# Fitting a two-helix minibinder to an anti-sigma factor antagonist

A tyrosine on one of the target's helices gave this site its landmark, offering both an aromatic ring and a hydroxyl beside a stretch of hydrophobic side chains. The target was an anti-sigma factor antagonist from Leptospiraceae, and its partner was a 71-residue minibinder. All the structures and binding effects described here were predicted by computer, not measured at the bench.

Target sequence: MAKFEFPSLVIETTSIEIKGEVVQLVSFVGQITNTNAYEINRNITSVFEEGIYQIILDLKKLEYINSIGVATLIGIIKTVETQKGKIKIGGLNHFLENVIQLMDLPKKVQIYHTKEEAILNWT

Starting binder: SKEKRAFAQFLKEDQVSFGKAIASYERDLANSGGMSRKEYDNVKAFIKFAIDARSRLGKRLAELQVELANE

Computed backbone of the complex, before any changes:
């Protein structure tokens, strides 16, 4: 497990194996807002284990997020897509799903109620 | 509807702070001593996306306000 600390946010990463594939579980703990979005985006590529763009985002412990925070999440998703990786999201609430869908979300991104559901449906 | 009203209020409250934040990020990037090329490119792409995202959300807010006024 690795930890990346930002103001009011910790990003925790761990690697698991799903059906012979190495997948990074990336958990956001705390808040994504105006005050930390710049530094998150500045450093985001160092959060991903080099060469591993098979990603499950776990948002269950994300206590608060605003529009800039959602834009930050979509930026992360687009980075994975640019690297021809795969990304699934668990723990996203309905309200934030609506905001994400207005922000040019890649159509292939699958959203689940939990990270466990994303793991079970990893294809 | 109650969900539509809540979503419109969320967008309304964030529009001003979103614009101010973008301006702050643009200033920070202009003073970006110590950034690697990759870090700089990541922030620059984020700012460009954030500008477009704010515009999309603003358009949706205007649509919701009309819909709510017609309810």
């Amino acid at each position: 497990m690795a930890k990346f600390e930002f103001p009011s946010l910790v990003i925790e990463t761990t690697s698991i194996e799903i059906k012979g594939e190495v997948v990074q579980l990336v958990s956001f703990v705390g808040q994504i807002t105006n005050t930390n979005a710049y530094e998150i985006n500045r450093n985001i590529t160092s959060v991903f284990e080099e060469g591993i763009y098979q990603i499950i985002l776990d948002l269950k412990k994300l206590e608060y997020i605003n529009s800039i925070g959602v834009a930050t999440l979509i930026g992360i998703i687009k980075t994975v897509e640019t690297q021809k990786g795969k990304i699934k999201i668990g723990g996203l609430n309905h309200f934030l799903e609506n905001v994400i869908q207005l922000m040019d979300l890649p159509k292939k991104v699958q959203i689940y109620h939990t990270k466990e559901e994303a793991i079970l449906n990893w294809t | 509807s109650k969900e539509k009203r809540a979503f419109a209020q969320f967008l309304k409250e964030d529009q001003v702070s979103f614009g101010k934040a973008i301006a702050s990020y643009e200033r920070d990037l202009a003073n970006s001593g110590g950034m690697s090329r990759k870090e700089y490119d990541n922030v620059k792409a984020f700012i460009k996306f954030a500008i477009d995202a704010r515009s999309r959300l603003g358009k949706r807010l205007a649509e919701l306000q009309v819909e709510l006024a017609n309810e």

Each trial mutated the running best, initially the starting binder, and was compared with it.

## Trial 1: tyrosine 25 to phenylalanine, glycine 34 to tyrosine

The binder's Tyr25 hydrogen-bonded to the backbone of the target's Asn34 and rested against Asn34, Tyr38 and Ile68. Gly34, in the binder's loop, grazed target Arg42.

The pair ranked far lower. Phe25 kept Tyr38 and Ile68 but lost Asn34, while the new loop tyrosine found no lasting contact. Either the missing hydroxyl or the loss of a flexible glycine may have hurt.

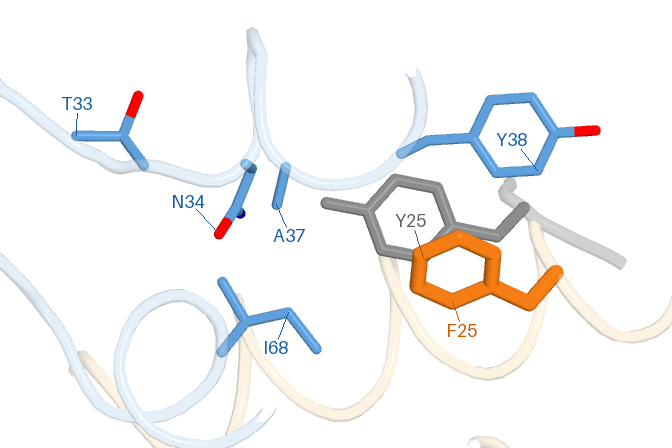
Tyrosine 25 to phenylalanine, with the old side chain gray, the new one orange and target residues, including Asn34, Tyr38 and Ile68, blue. Only one of the repeated predictions is pictured each time, with dashes for its possible hydrogen bonds; the text counts only contacts that most of the models share.

## Trial 2: phenylalanine 18 to tryptophan, glutamate 39 to tryptophan

Binder Phe18 lay against the target's Ser67 and Ile68, and Glu39 formed a salt bridge with target Arg42.

This variant ranked much lower and could not be placed reliably on the target, leaving no contacts to explain the drop.

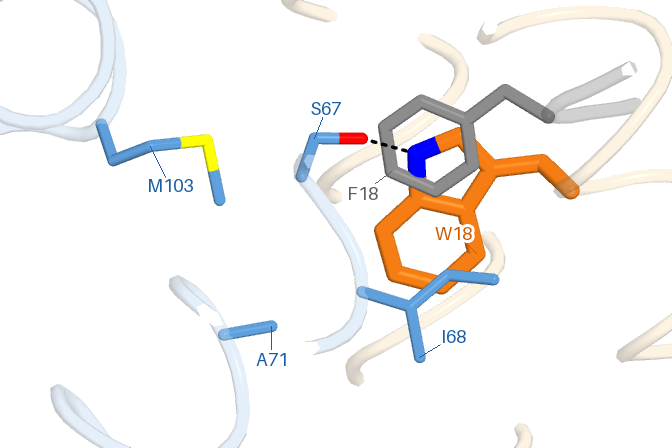
Phenylalanine 18 to tryptophan, with target Ser67 and Ile68.

## Trial 3: phenylalanine 18 to tyrosine, glutamate 39 to aspartate

These mutations added a hydroxyl to the ring beside target Ser67 and Ile68 and shortened the acid paired with Arg42.

Again the design ranked far lower, with no dependable binding geometry. Both changes were chemically conservative, and their effects could not be separated.

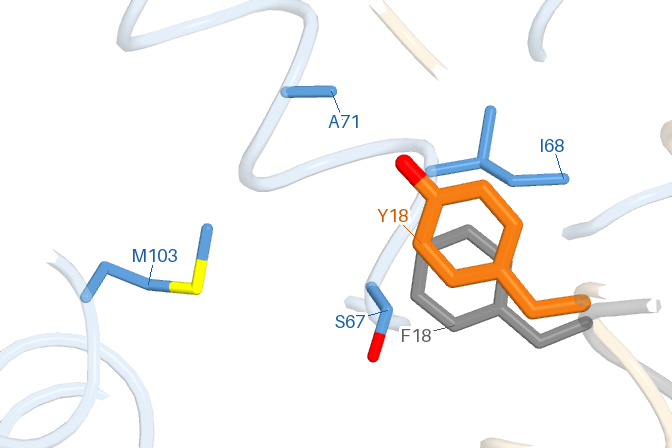
Phenylalanine 18 to tyrosine, with target Ser67 and Ile68.

## Trial 4: asparagine 42 to leucine, valine 43 to aspartate

The binder's Asn42 only brushed the target's Asn41, Arg42, Ile44 and Thr45, while Val43 leaned on target Tyr38 and Arg42.

The result ranked far lower, and its placement was uncertain. Putting a charge where valine had packed may have been costly, though the leucine could also have contributed.

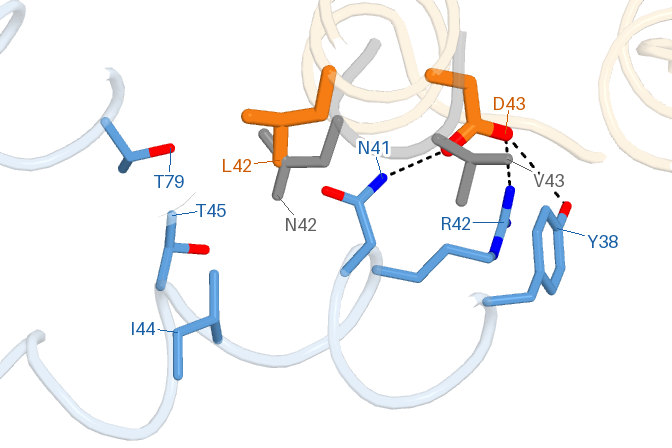
Asparagine 42 to leucine and valine 43 to aspartate, with target Tyr38, Asn41 and Arg42.

## Trial 5: phenylalanine 10 to tyrosine

On the binder's first helix, Phe10 touched the target's Phe95 and Val99.

Tyrosine ranked higher and was carried forward. It kept Val99 and added a hydrogen bond to the backbone of target Ile65. Elsewhere, binder Ser17 bonded to target Asn34, and binder Arg56 reached target Asp104. The hydroxyl may have helped settle this particular version of the interface.

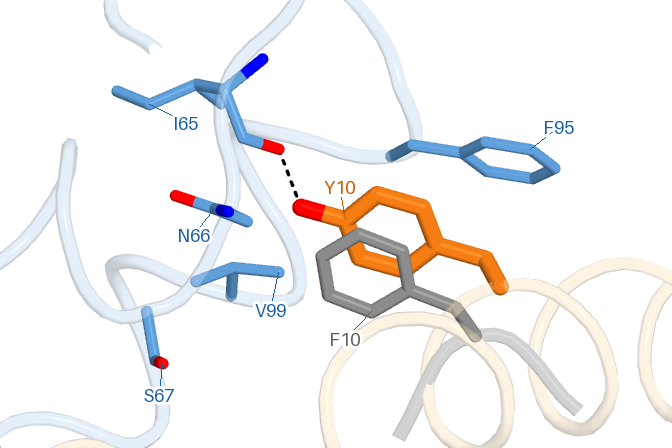
Phenylalanine 10 to tyrosine, with target Ile65, Phe95 and Val99.

## Trial 6: phenylalanine 18 to methionine

In the new running best, Phe18 touched only the target's Ile68.

With methionine, the design ranked much lower. Met18 reached both Ser67 and Ile68, but binder Ser17, Ala21 and Tyr25 each lost an interaction with target Asn34. The flexible chain may have shifted how the first helix sat.

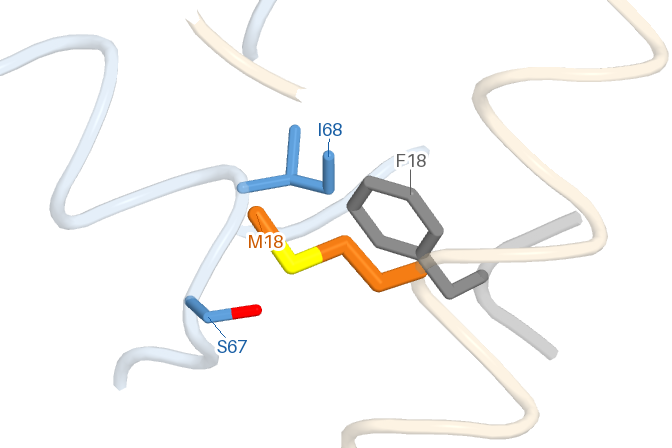
Phenylalanine 18 to methionine, with target Ser67 and Ile68.

## Trial 7: tyrosine 25 to histidine, phenylalanine 49 to tyrosine

Binder Tyr25 contacted the target's Asn34, Tyr38 and Ile68. Phe49, on the binder's second helix, covered target Ala71, Ile74, Gly75 and Lys78.

Together the mutations ranked far lower. No trustworthy arrangement of the complex emerged, so the cause remained unclear.

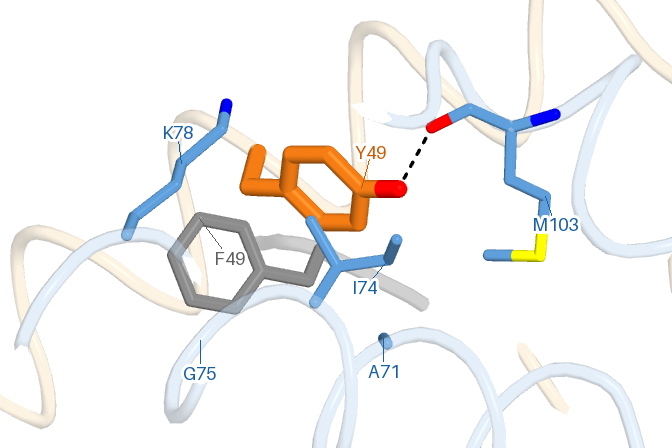
Phenylalanine 49 to tyrosine, with target Ala71, Ile74, Gly75 and Lys78.

## Trial 8: asparagine 42 to aspartate

This mutation put a negative charge at a binder position that skimmed the target's Asn41, Arg42, Ile44 and Thr45.

It ranked far lower. Asp42 formed a salt bridge with target Arg42, but binder Tyr25 lost its packing against target Asn34 and Ile68, and binder Asp28 lost a backbone hydrogen bond to target Tyr38. The new charge pair may have pulled the binder out of a better fit.

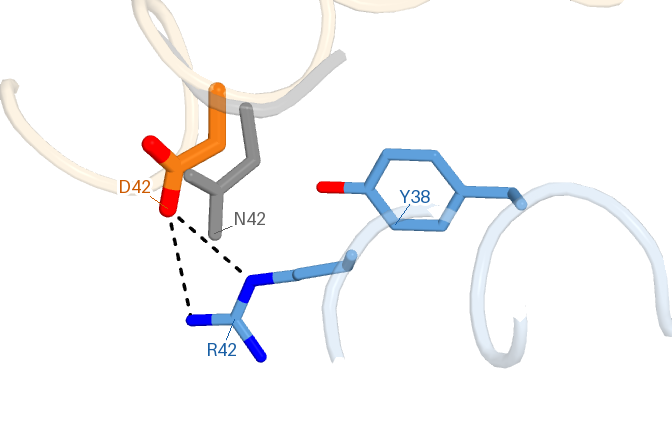
Asparagine 42 to aspartate, with target Tyr38 and Arg42 and the old binder overlaid on the new pose.

## Trial 9: leucine 57 to phenylalanine

Leu57, on the binder's second helix, sat against the target's Ser67, Val99 and Met103.

The mutant ranked higher and became the running best. Phe57 kept those partners and added Asn66, Val70 and Leu102, suggesting that the ring filled this largely hydrophobic patch more completely. Binder Ala21 and Ile22 also met target Ile68, although hydrogen bonds to target Asn34 were lost.

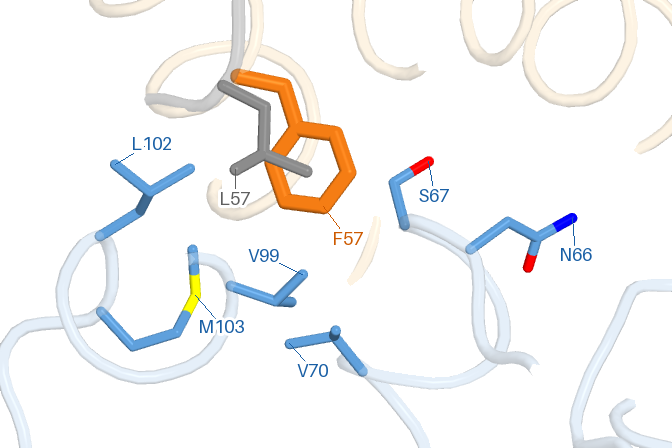
Leucine 57 to phenylalanine, with target Val70, Val99, Leu102 and Met103.

## Trial 10: phenylalanine 18 to alanine, valine 43 to leucine

Binder Phe18 rested on the target's Ile68, and Val43 on the target's Tyr38 and Arg42.

This combination ranked higher, and both mutations were kept. Ala18 still touched Ile68, while Leu43 lay against Tyr38 and made a backbone hydrogen bond to it. Binder Asn42 gained hydrogen bonds to target Tyr38 and Asn41. Trimming one helix while enlarging the other may have improved the seating, but neither mutation was tested alone.

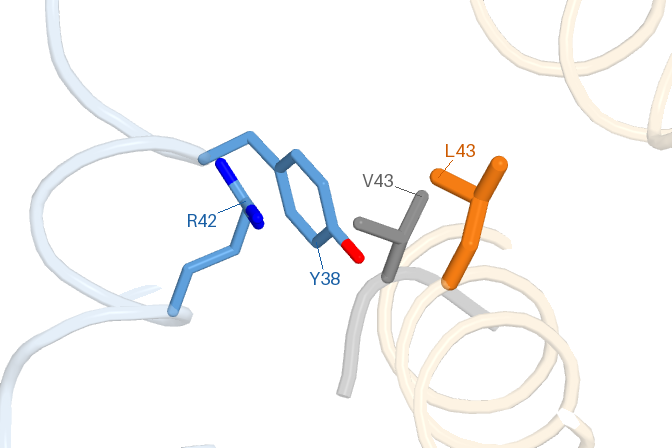
Valine 43 to leucine, with target Tyr38 and Arg42.

## Trial 11: tyrosine 10 to phenylalanine, lysine 48 to glutamate

Binder Tyr10 now touched the target's Tyr64, Phe95 and Val99 and bonded to the Ile65 backbone. Binder Lys48 had no stable partner on the target.

The ranking hardly moved, so neither mutation was kept. Phe10 gave up the hydrogen bond but added packing against Ile65 and Asn66, which perhaps compensated. Glu48 also lacked a steady contact.

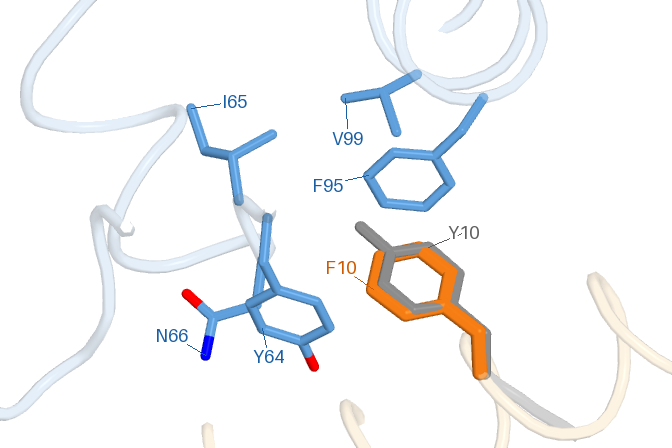
Tyrosine 10 to phenylalanine, with target Tyr64, Ile65 and Asn66.

## Trial 12: tyrosine 10 to phenylalanine, phenylalanine 49 to aspartate

The same mutation beside target Ile65 was paired with replacement of the binder ring covering target Ala71, Ile74, Gly75 and Lys78.

The design ranked about level with the running best, which stayed. Phe10 behaved as before, and Asp49 kept Ala71 and Ile74 while forming a salt bridge with Lys78. That attraction may have offset the lost ring.

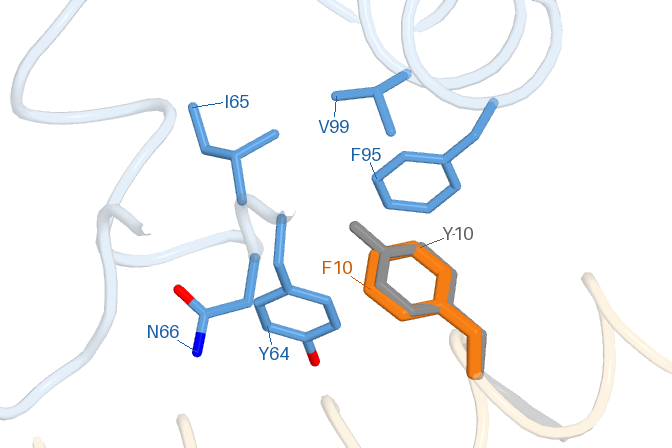
Tyrosine 10 to phenylalanine, with target Ile65, Phe95 and Val99.

## Trial 13: glutamate 3 to arginine, arginine 60 to leucine

Binder Glu3 made only glancing contact with target His94, and binder Arg60 lay against target Leu102.

The pair ranked about the same and was set aside. Both replacements kept the old contacts, suggesting that charge mattered little at these positions.

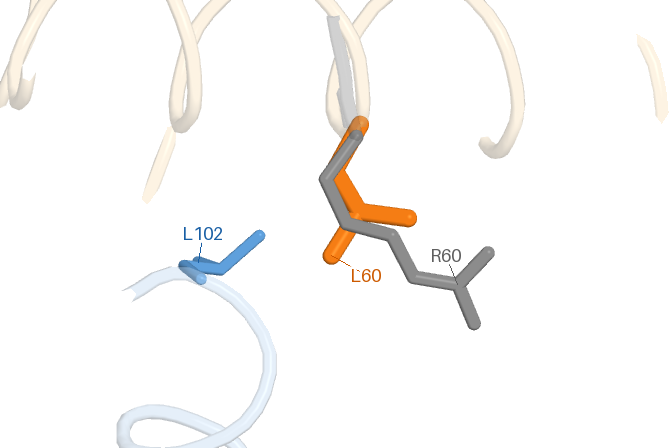
Arginine 60 to leucine, with target Leu102.

## Trial 14: arginine 60 to phenylalanine

Here an aromatic ring replaced the binder arginine beside the target's Leu102.

The ranking was essentially unchanged, and arginine stayed. Phe60 touched only Leu102, which apparently accepted a ring, a leucine or arginine's carbon chain about equally well.

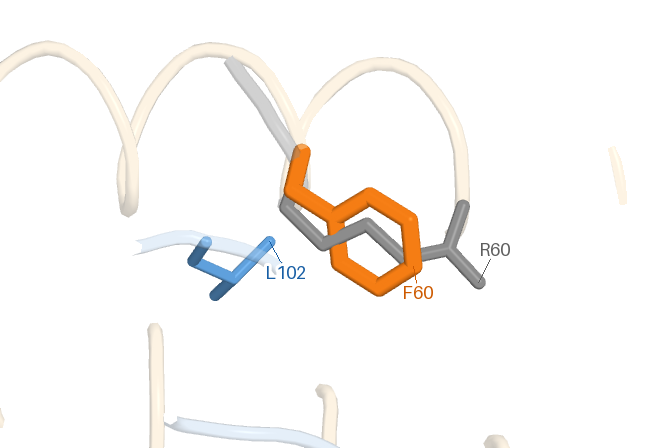
Arginine 60 to phenylalanine, with target Leu102.

## Trial 15: asparagine 42 to threonine, phenylalanine 46 to tyrosine

Binder Asn42 hydrogen-bonded to the target's Tyr38 and Asn41. Binder Phe46 nestled among those two and target Ala37, Ile68, Ala71 and Thr72.

This variant ranked neither clearly higher nor lower and was not adopted. Thr42 lost asparagine's bonds, while Tyr46 bonded to Thr72 and the Ile68 backbone. Gains and losses may have cancelled.

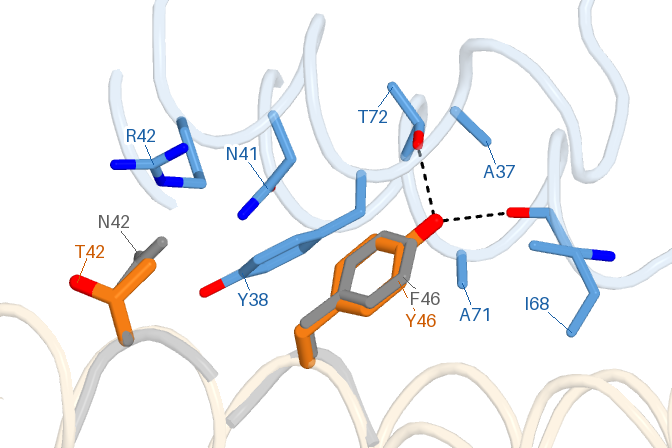
Asparagine 42 to threonine and phenylalanine 46 to tyrosine, with target Tyr38, Asn41, Ile68 and Thr72.

## Trial 16: phenylalanine 49 to aspartate

The binder ring over target Ala71, Ile74, Gly75 and Lys78 was now replaced on its own.

Aspartate ranked about the same, leaving the running best in place. The salt bridge to Lys78 reappeared, again plausibly balancing lost packing. Together with trial 12, this suggested that the hydroxyl of binder Tyr10 had become dispensable.

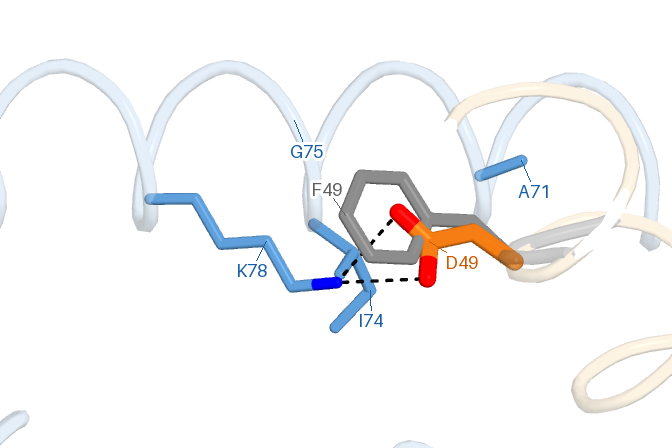
Phenylalanine 49 to aspartate, with target Ala71, Ile74 and Lys78.

## What this target wants from a binder

The best design came from trial 10 and combined phenylalanine 10 to tyrosine, phenylalanine 18 to alanine, valine 43 to leucine and leucine 57 to phenylalanine. It ranked far higher than the start, with a confidently predicted interface.

Final binder: SKEKRAFAQYLKEDQVSAGKAIASYERDLANSGGMSRKEYDNLKAFIKFAIDARSRFGKRLAELQVELANE

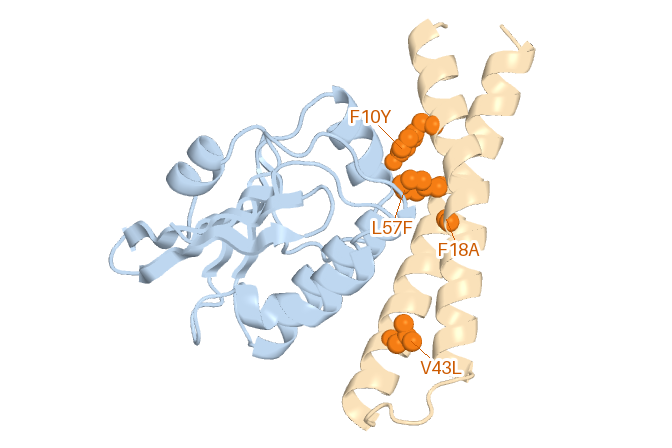
The final complex, with the target pale blue, the binder pale orange and side chains that differ from the start as orange spheres.

The predictions favored aromatic rings over the target's hydrophobic patches: phenylalanine at binder position 57 against Val70 and Leu102, and a ring at position 10 against Phe95 and Val99. Tyrosine helped there at first, though phenylalanine later matched it. Binder Phe46 made broad contact around target Ile68 and Ala71, and binder Tyr25 spanned target Tyr38 and Ile68. Binder Phe7 near target Phe95 and binder Asp14, hydrogen-bonded to target Ser67, also contributed contacts but were never varied.

Around the target's Ile68 and Tyr38, the predictions favored a small alanine at binder position 18 together with leucine at 43, alongside a neutral polar residue at 42. Position 49 accepted either a ring or an acid facing target Lys78, and position 60 was permissive.

The clearest things to avoid were methionine at 18 and aspartate at 42, each of which sharply weakened predicted binding on its own. Larger rings at 18, aspartate at 43 and replacements for Tyr25 were also suspect, though they were tried only in pairs. A new salt bridge was never enough by itself to lift a design, and the predictions appeared to favor side chains that kept both helices well seated.